User: A helical tyrosine stands out at the binding site of my target, the phytocyanin domain of Arabidopsis thaliana early nodulin-like protein 7.

Target: RDFKVGDEFGWRVPLQNDSAVYSHWASSNRFHIGDSLSFVYDKDSVMEVDKWGFYHCNGSDPITAFDNGNSTFDLDRPGLFYFISGSNQHCTSGQRLIVEVMH

Starting minibinder: SEEEEELYEEIEELAQEVEEVIQSVELDDDAMDKAAEIELKLIRLFGEEDVEEARRLLAELEAEAAEFYEQIKSQ

The predicted pose of the binder on its target:
Amino acid sequence: RDFKVGDEFGWRVPLQNDSAVYSHWASSNRFHIGDSLSFVYDKDSVMEVDKWGFYHCNGSDPITAFDNGNSTFDLDRPGLFYFISGSNQHCTSGQRLIVEVMH
Amino acid sequence: SEEEEELYEEIEELAQEVEEVIQSVELDDDAMDKAAEIELKLIRLFGEEDVEEARRLLAELEAEAAEFYEQIKSQ
């Protein structure tokens, strides 16, 4: 299945009154190997990073990165996947996502 | 419902508190692993439909977060 990250809200800096929007979005979905995530955004980016990049909002060495406005990532293994905006300020403002892919 | 809205706000407050702590200090590997565990539990907590169970889990997670904050102070 393909999941649109954030649904209609899309991929952007969370609203001040909804800073956990991506954690809440992830809670409503269950991810399996073979699923995909689509990020839809304007004038922004999305990066798959490792644990270190996620917790430091550092996009200098991403696993995969896009800035094309509509980006799809395949969930091809079980375990944790980490995503950030390539903007450090956006990432530190809550524009980041952890998903757990089930076996 | 009003109970569900209040619970969501409390979970969001904990999530914001954890976020601020994570961003305030450079985490070592053990702390990053613990942060990931807490964030995954927050995600599962947002999805808990039973308000009484969610409040119990929230209280447990608040205690885990407090322990995490102490771990960070000592790293």

How do they meet?

Expert: That tyrosine, Tyr55, is surrounded by binder Ile22, Leu27, Met32, Ala35, Ala36 and Glu39. Binder Ile43 and Phe46 cover a second patch around target Ser23. All structures and effects here are computational predictions, unconfirmed by experiment.

User: What does Gln23Tyr do in the first round?

Expert: Gln23, on the binder's first helix, rests against target Thr92. The substitution is predicted to boost binding, giving the current lead. The tyrosine lies against target Tyr55 and Arg96 and hydrogen-bonds to Arg96 and the Phe54 backbone. Its ring probably supplies packing while positioning the hydroxyl.

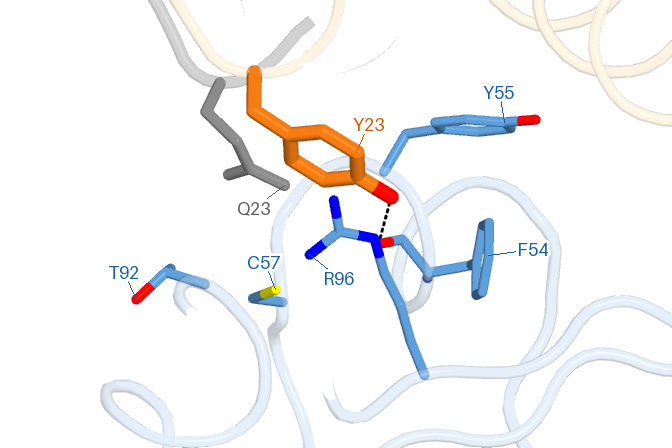
Gln23Tyr, old side chain gray and new orange, with target Phe54, Tyr55 and Arg96 in blue. In every panel, a dashed line is a polar contact in that particular model; the text follows the consensus of the predictions, so the two can differ.

User: What about Tyr23Glu/Met32Leu?

Expert: This replaces that tyrosine and second-helix Met32, which touches target Lys51, Trp52 and Tyr55. The pair greatly underperforms in silico. Leucine keeps those partners, while glutamate trades the ring's contacts for a salt bridge to target Arg96. The lost ring is a plausible cause, though either substitution could contribute.

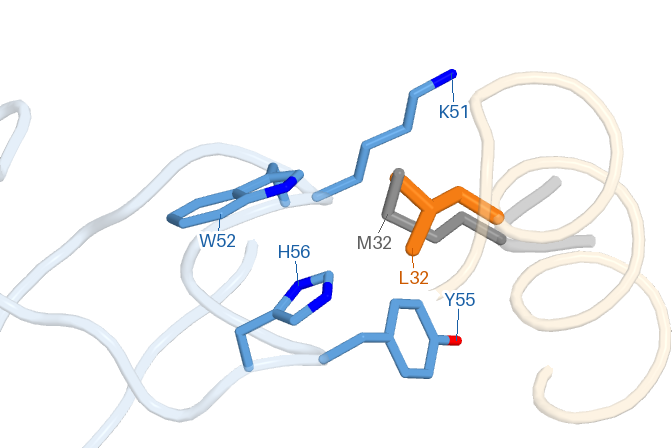
Met32Leu beside target Lys51, Trp52, Tyr55 and His56.

User: And Glu39Ser?

Expert: Glu39, on the binder's second helix, leans on target Tyr55 and hydrogen-bonds to it. Serine is predicted to destabilize the complex severely. No reliable binding arrangement emerges, perhaps because serine is too short to support Tyr55.

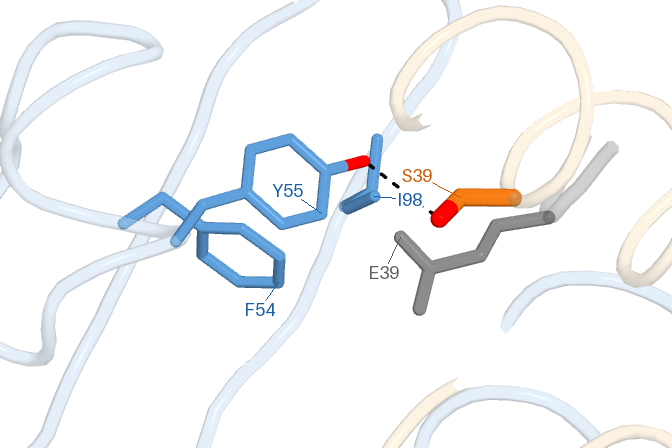
Glu39Ser with target Phe54, Tyr55 and Ile98.

User: How does Tyr23Glu fare alone?

Expert: Binder Tyr23 engages target Phe54, Tyr55 and Arg96. The substitution is predicted to diminish binding sharply. Glutamate only grazes target Thr92, Ser93, Gly94 and Arg96, suggesting that a charge cannot stand in for the ring.

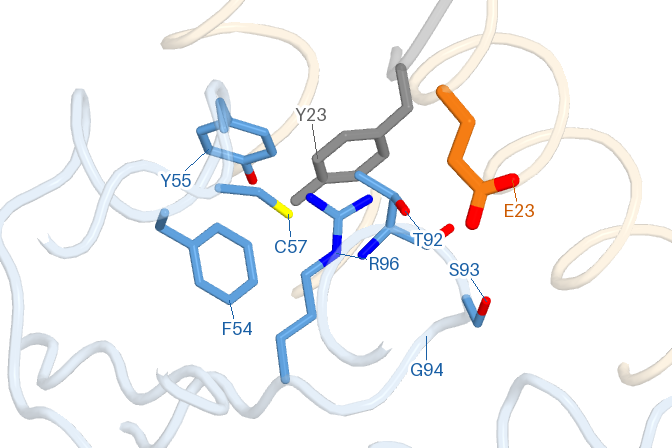
Tyr23Glu among target Phe54, Tyr55, Thr92 and Arg96.

User: What happens with Gly47Ala?

Expert: Gly47, on the binder's second helix, hardly reaches target Ser27. Alanine is predicted to be very harmful here. It meets Ser27, while binder Tyr8 loses target His24 and binder Glu19 loses target Arg96. The methyl may shift how this particular design sits.

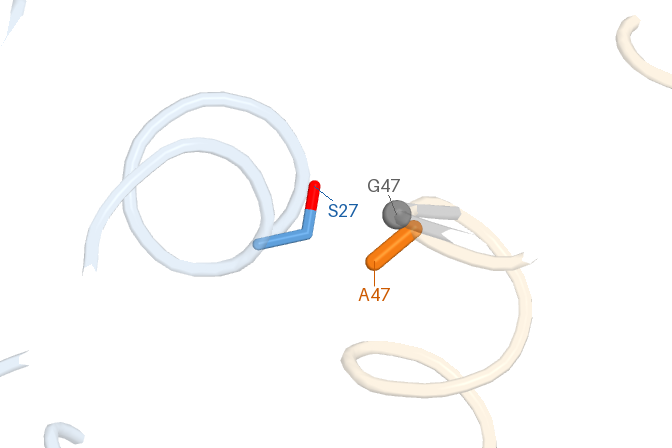
Gly47Ala next to target Ser27.

User: And Glu26Thr?

Expert: Binder loop residue Glu26 hydrogen-bonds to target His56. Threonine is predicted to be harmless but no advance, so the current lead stays. It rests against His56 instead, suggesting that the hydrogen bond is dispensable.

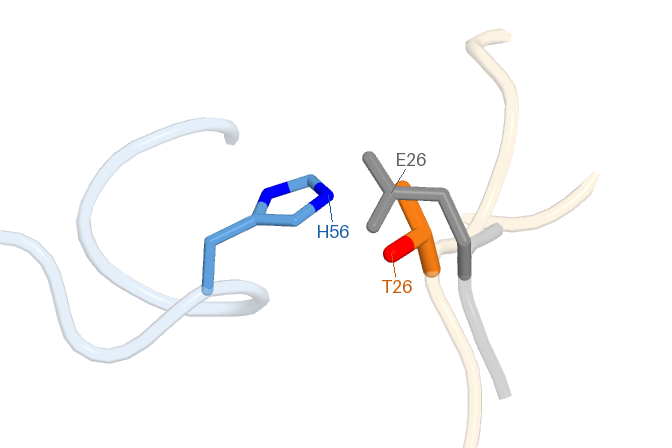
Glu26Thr next to target His56.

User: What does Met32Trp do?

Expert: Binder Met32 lies across target Lys51, Trp52 and Tyr55. Tryptophan underperforms in silico by a wide margin. The binder cannot be placed with confidence, possibly because a rigid indole does not fit where flexible methionine does.

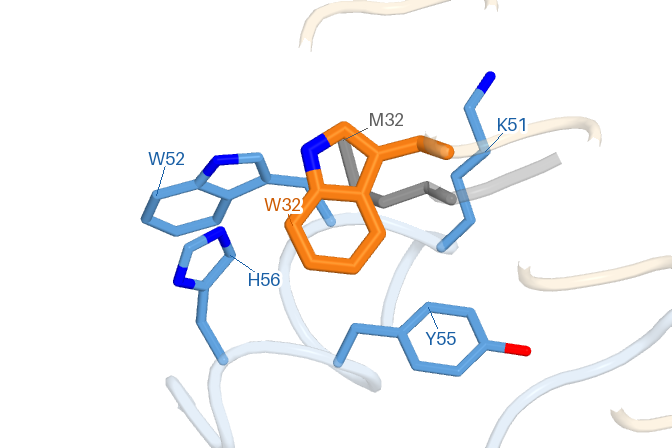
Met32Trp with target Lys51, Trp52, Tyr55 and His56.

User: How about Ile43Met?

Expert: Ile43, on the binder's second helix, covers target Ser23, Ala26 and Ser27. Methionine is predicted to destabilize the complex greatly. It keeps both serines but misses Ala26, and binder Glu39 stops packing against target Tyr55. Compact, branched isoleucine probably fits these small residues better.

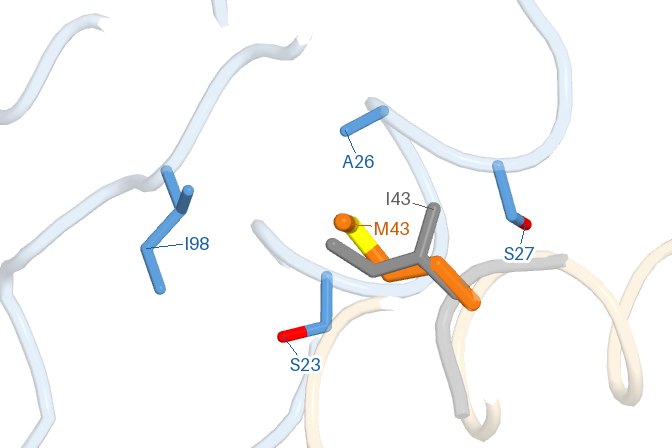
Ile43Met facing target Ser23, Ala26 and Ser27.

User: And Met32Leu/Ala35Phe?

Expert: Both binder residues touch target Tyr55 from the second helix, with Met32 also reaching target Lys51 and Trp52. Together the substitutions are predicted to be very harmful. No dependable placement results. Phenylalanine may crowd Tyr55, but its effect is not isolated.

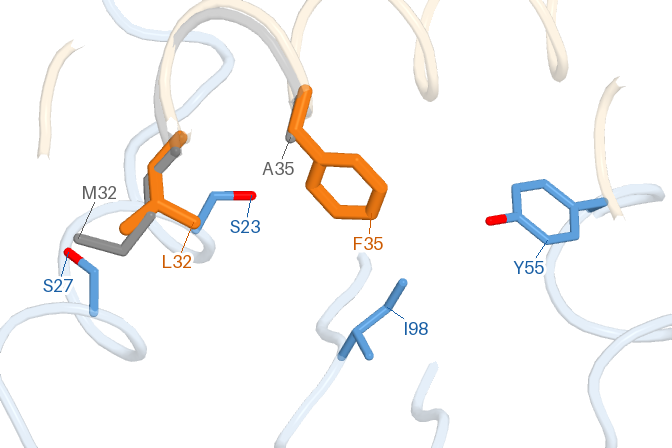
Met32Leu/Ala35Phe, old binder overlaid on the new pose, with target Ser23, Ser27, Tyr55 and Ile98.

User: What about Ile43Leu/Gly47Tyr?

Expert: Binder Ile43 sits on the target helix bearing Ser27, which binder Gly47 just brushes. This pair is predicted to diminish binding severely. The docking becomes uncertain. Altered branching or added bulk could each spoil a close fit between helices.

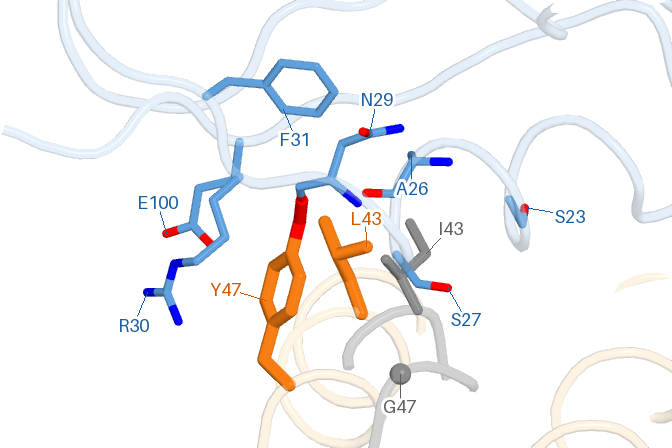
Ile43Leu/Gly47Tyr near target Ser23, Ala26, Ser27 and Arg30.

User: And Tyr23Asp?

Expert: Binder Tyr23 still spans target Phe54, Tyr55 and Arg96. In silico, aspartate underperforms heavily. It forms a salt bridge with Arg96 but, like glutamate, apparently cannot replace the ring's packing and the backbone hydrogen bond.

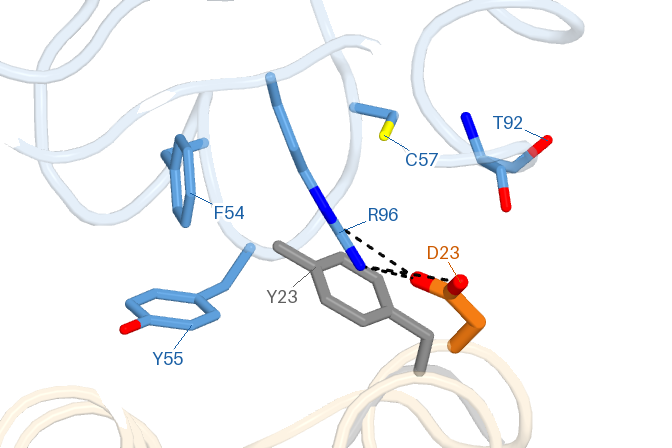
Tyr23Asp among target Phe54, Tyr55 and Arg96.

User: What comes of Asp28Asn/Ala36Asp?

Expert: Binder loop residue Asp28 has no lasting target contact, and second-helix Ala36 hydrogen-bonds through its backbone to target Tyr55. The pair is predicted to stabilize the complex and joins the current lead. Binder Asp36 keeps that bond, adds hydrogen bonds to target Tyr55 and Tyr82, and nestles against both and Leu80. Binder Asn28 remains unengaged. A carboxylate accepting bonds from tyrosine hydroxyls may explain the gain, though the substitutions come together.

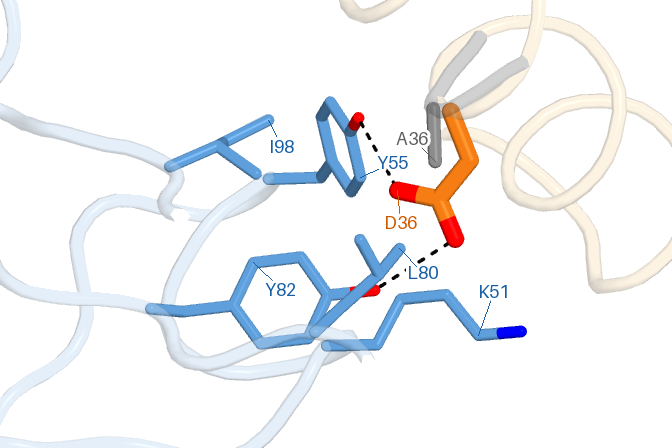
Ala36Asp with target Tyr55, Leu80 and Tyr82.

User: How does Met32Ala/Gly47Ala compare?

Expert: Binder Met32 contacts target Lys51, Trp52 and Tyr55, while binder Gly47 skims target Ser27. The pair slightly underperforms in silico and is dropped. Ala32 retains only Lys51, and Ala47 meets Ser27. The contacts do not explain why this costs less than Gly47Ala alone in the earlier lead.

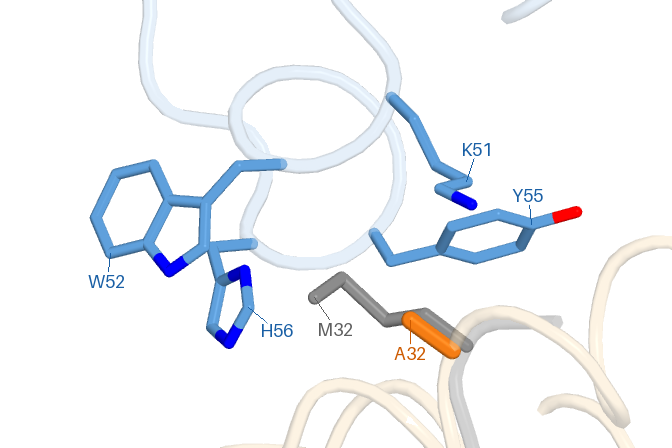
Met32Ala beside target Lys51, Trp52 and Tyr55.

User: And Met32Trp on the current lead?

Expert: The methionine has those same partners. Tryptophan is again predicted to be very harmful. No trustworthy arrangement appears, consistent with limited room at this position.

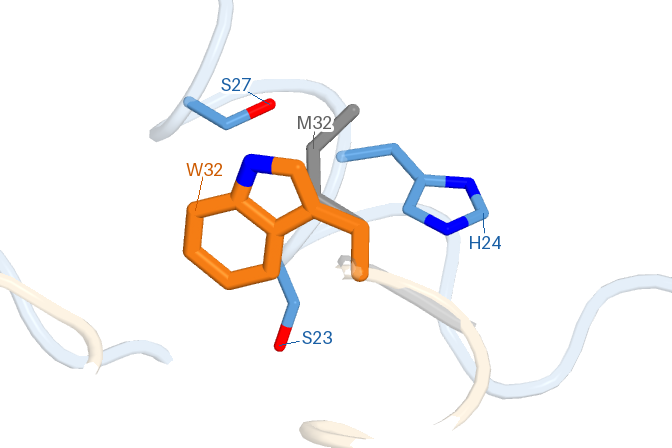
Met32Trp, old binder overlaid on the new pose, with target Ser23, His24 and Ser27.

User: What does Asp36Val do?

Expert: Binder Asp36 hydrogen-bonds to target Tyr55 and Tyr82. Valine is predicted to diminish binding slightly, so aspartate stays. Valine keeps the backbone bond and touches target Lys51 and Tyr55, but cannot form side-chain hydrogen bonds, which suggests those give a modest benefit.

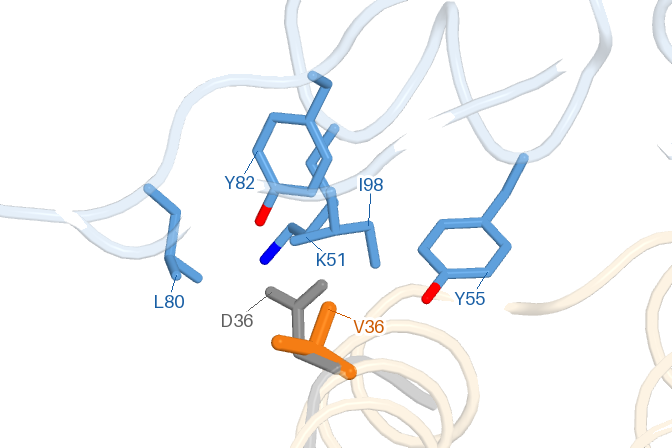
Asp36Val with target Lys51, Tyr55 and Tyr82.

User: And Met32Trp/Leu40Asn?

Expert: Binder Met32 adjoins target Lys51, Trp52 and Tyr55, and Leu40, on the same binder helix, meets target Leu80 and Glu100. The combination is predicted to destabilize the complex greatly. The binder docks differently, with its Trp32 on target Ser23, His24 and Ser27 and its Asn40 hydrogen-bonded to target Arg96. Tryptophan alone is so costly that asparagine's role remains unclear.

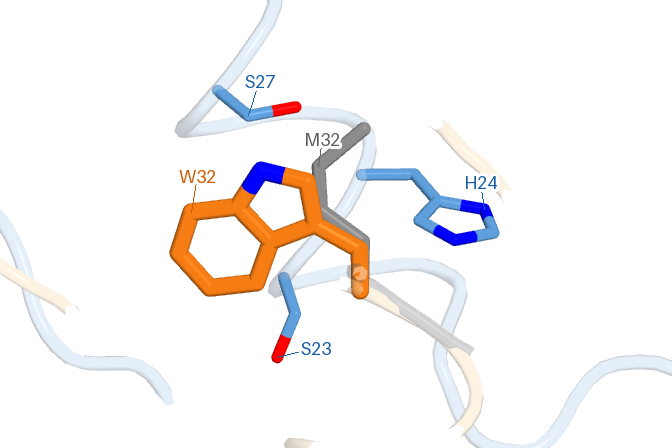
Met32Trp near target Ser23, His24 and Ser27, with the old binder superimposed on the new pose.

User: What about Glu20Asn?

Expert: Glu20, on the binder's first helix, has no persistent target partner. The substitution outperforms in silico and enters the current lead. Asparagine has no partner either, though binder Tyr23 gains target Thr92 and binder Asp36 loses target Leu80. These contacts do not clearly explain the gain.

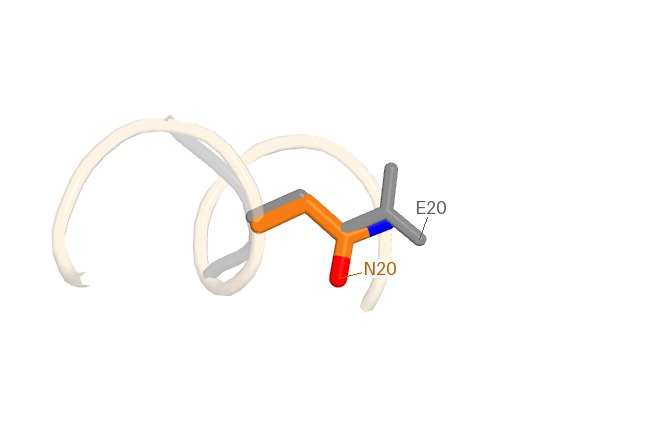
Glu20Asn, with no target residue close enough to draw.

User: And Gln16Glu?

Expert: Gln16, also on the binder's first helix, hydrogen-bonds to target Ser19. This round is predicted to be neutral, and glutamine stays. Glutamate scarcely reaches Ser19, so that bond seems to matter little.

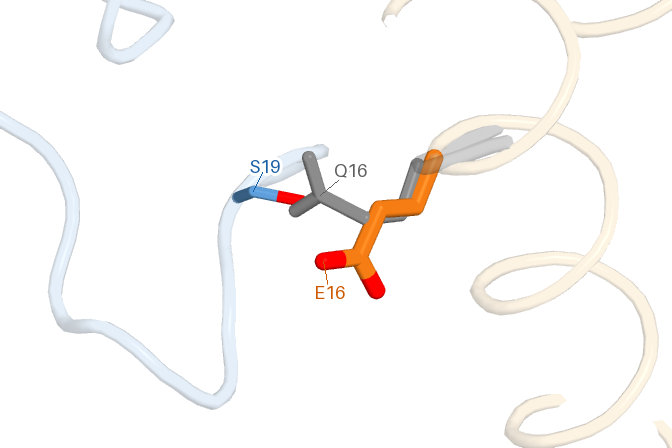
Gln16Glu next to target Ser19.

User: Which design comes out best?

Expert: The one carrying Glu20Asn/Gln23Tyr/Asp28Asn/Ala36Asp far outperforms the start in silico, with a confidently predicted interface.

Final design: SEEEEELYEEIEELAQEVENVIYSVELNDDAMDKADEIELKLIRLFGEEDVEEARRLLAELEAEAAEFYEQIKSQ

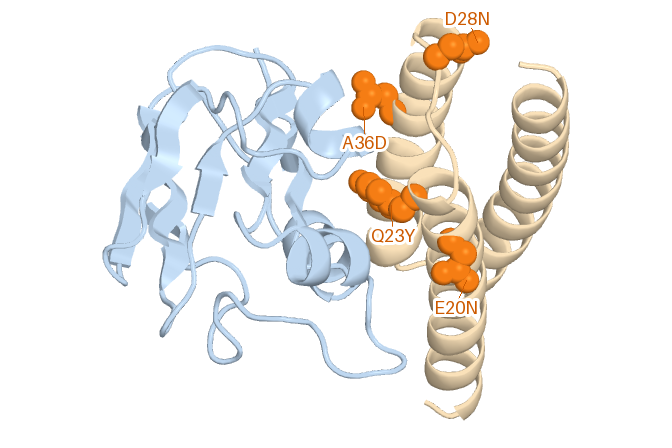
The final complex, target pale blue and binder pale orange, with substituted side chains as orange spheres.

User: What does this target want from a binder?

Expert: The predictions favor enclosing target Tyr55 with both packing and hydrogen bonds. On the binder, that means tyrosine at 23, reaching target Phe54 and Arg96, glutamate rather than serine at 39, and flexible methionine at 32. Aspartate at 36, bonding to target Tyr55 and Tyr82, has a slight edge over valine.

Against the target helix around Ser27, they favor isoleucine at binder position 43 and glycine at 47, though alanine's cost there seems to depend on context. Binder positions 16 and 26 tolerate the substitutions tried. Asparagine is favored at 20 for unclear reasons, while its value at 28 is untested alone.

They argue against acidic residues at 23, tryptophan at 32 and methionine at 43. Large aromatics at 35 and 47 also look risky, although that evidence comes only from paired substitutions.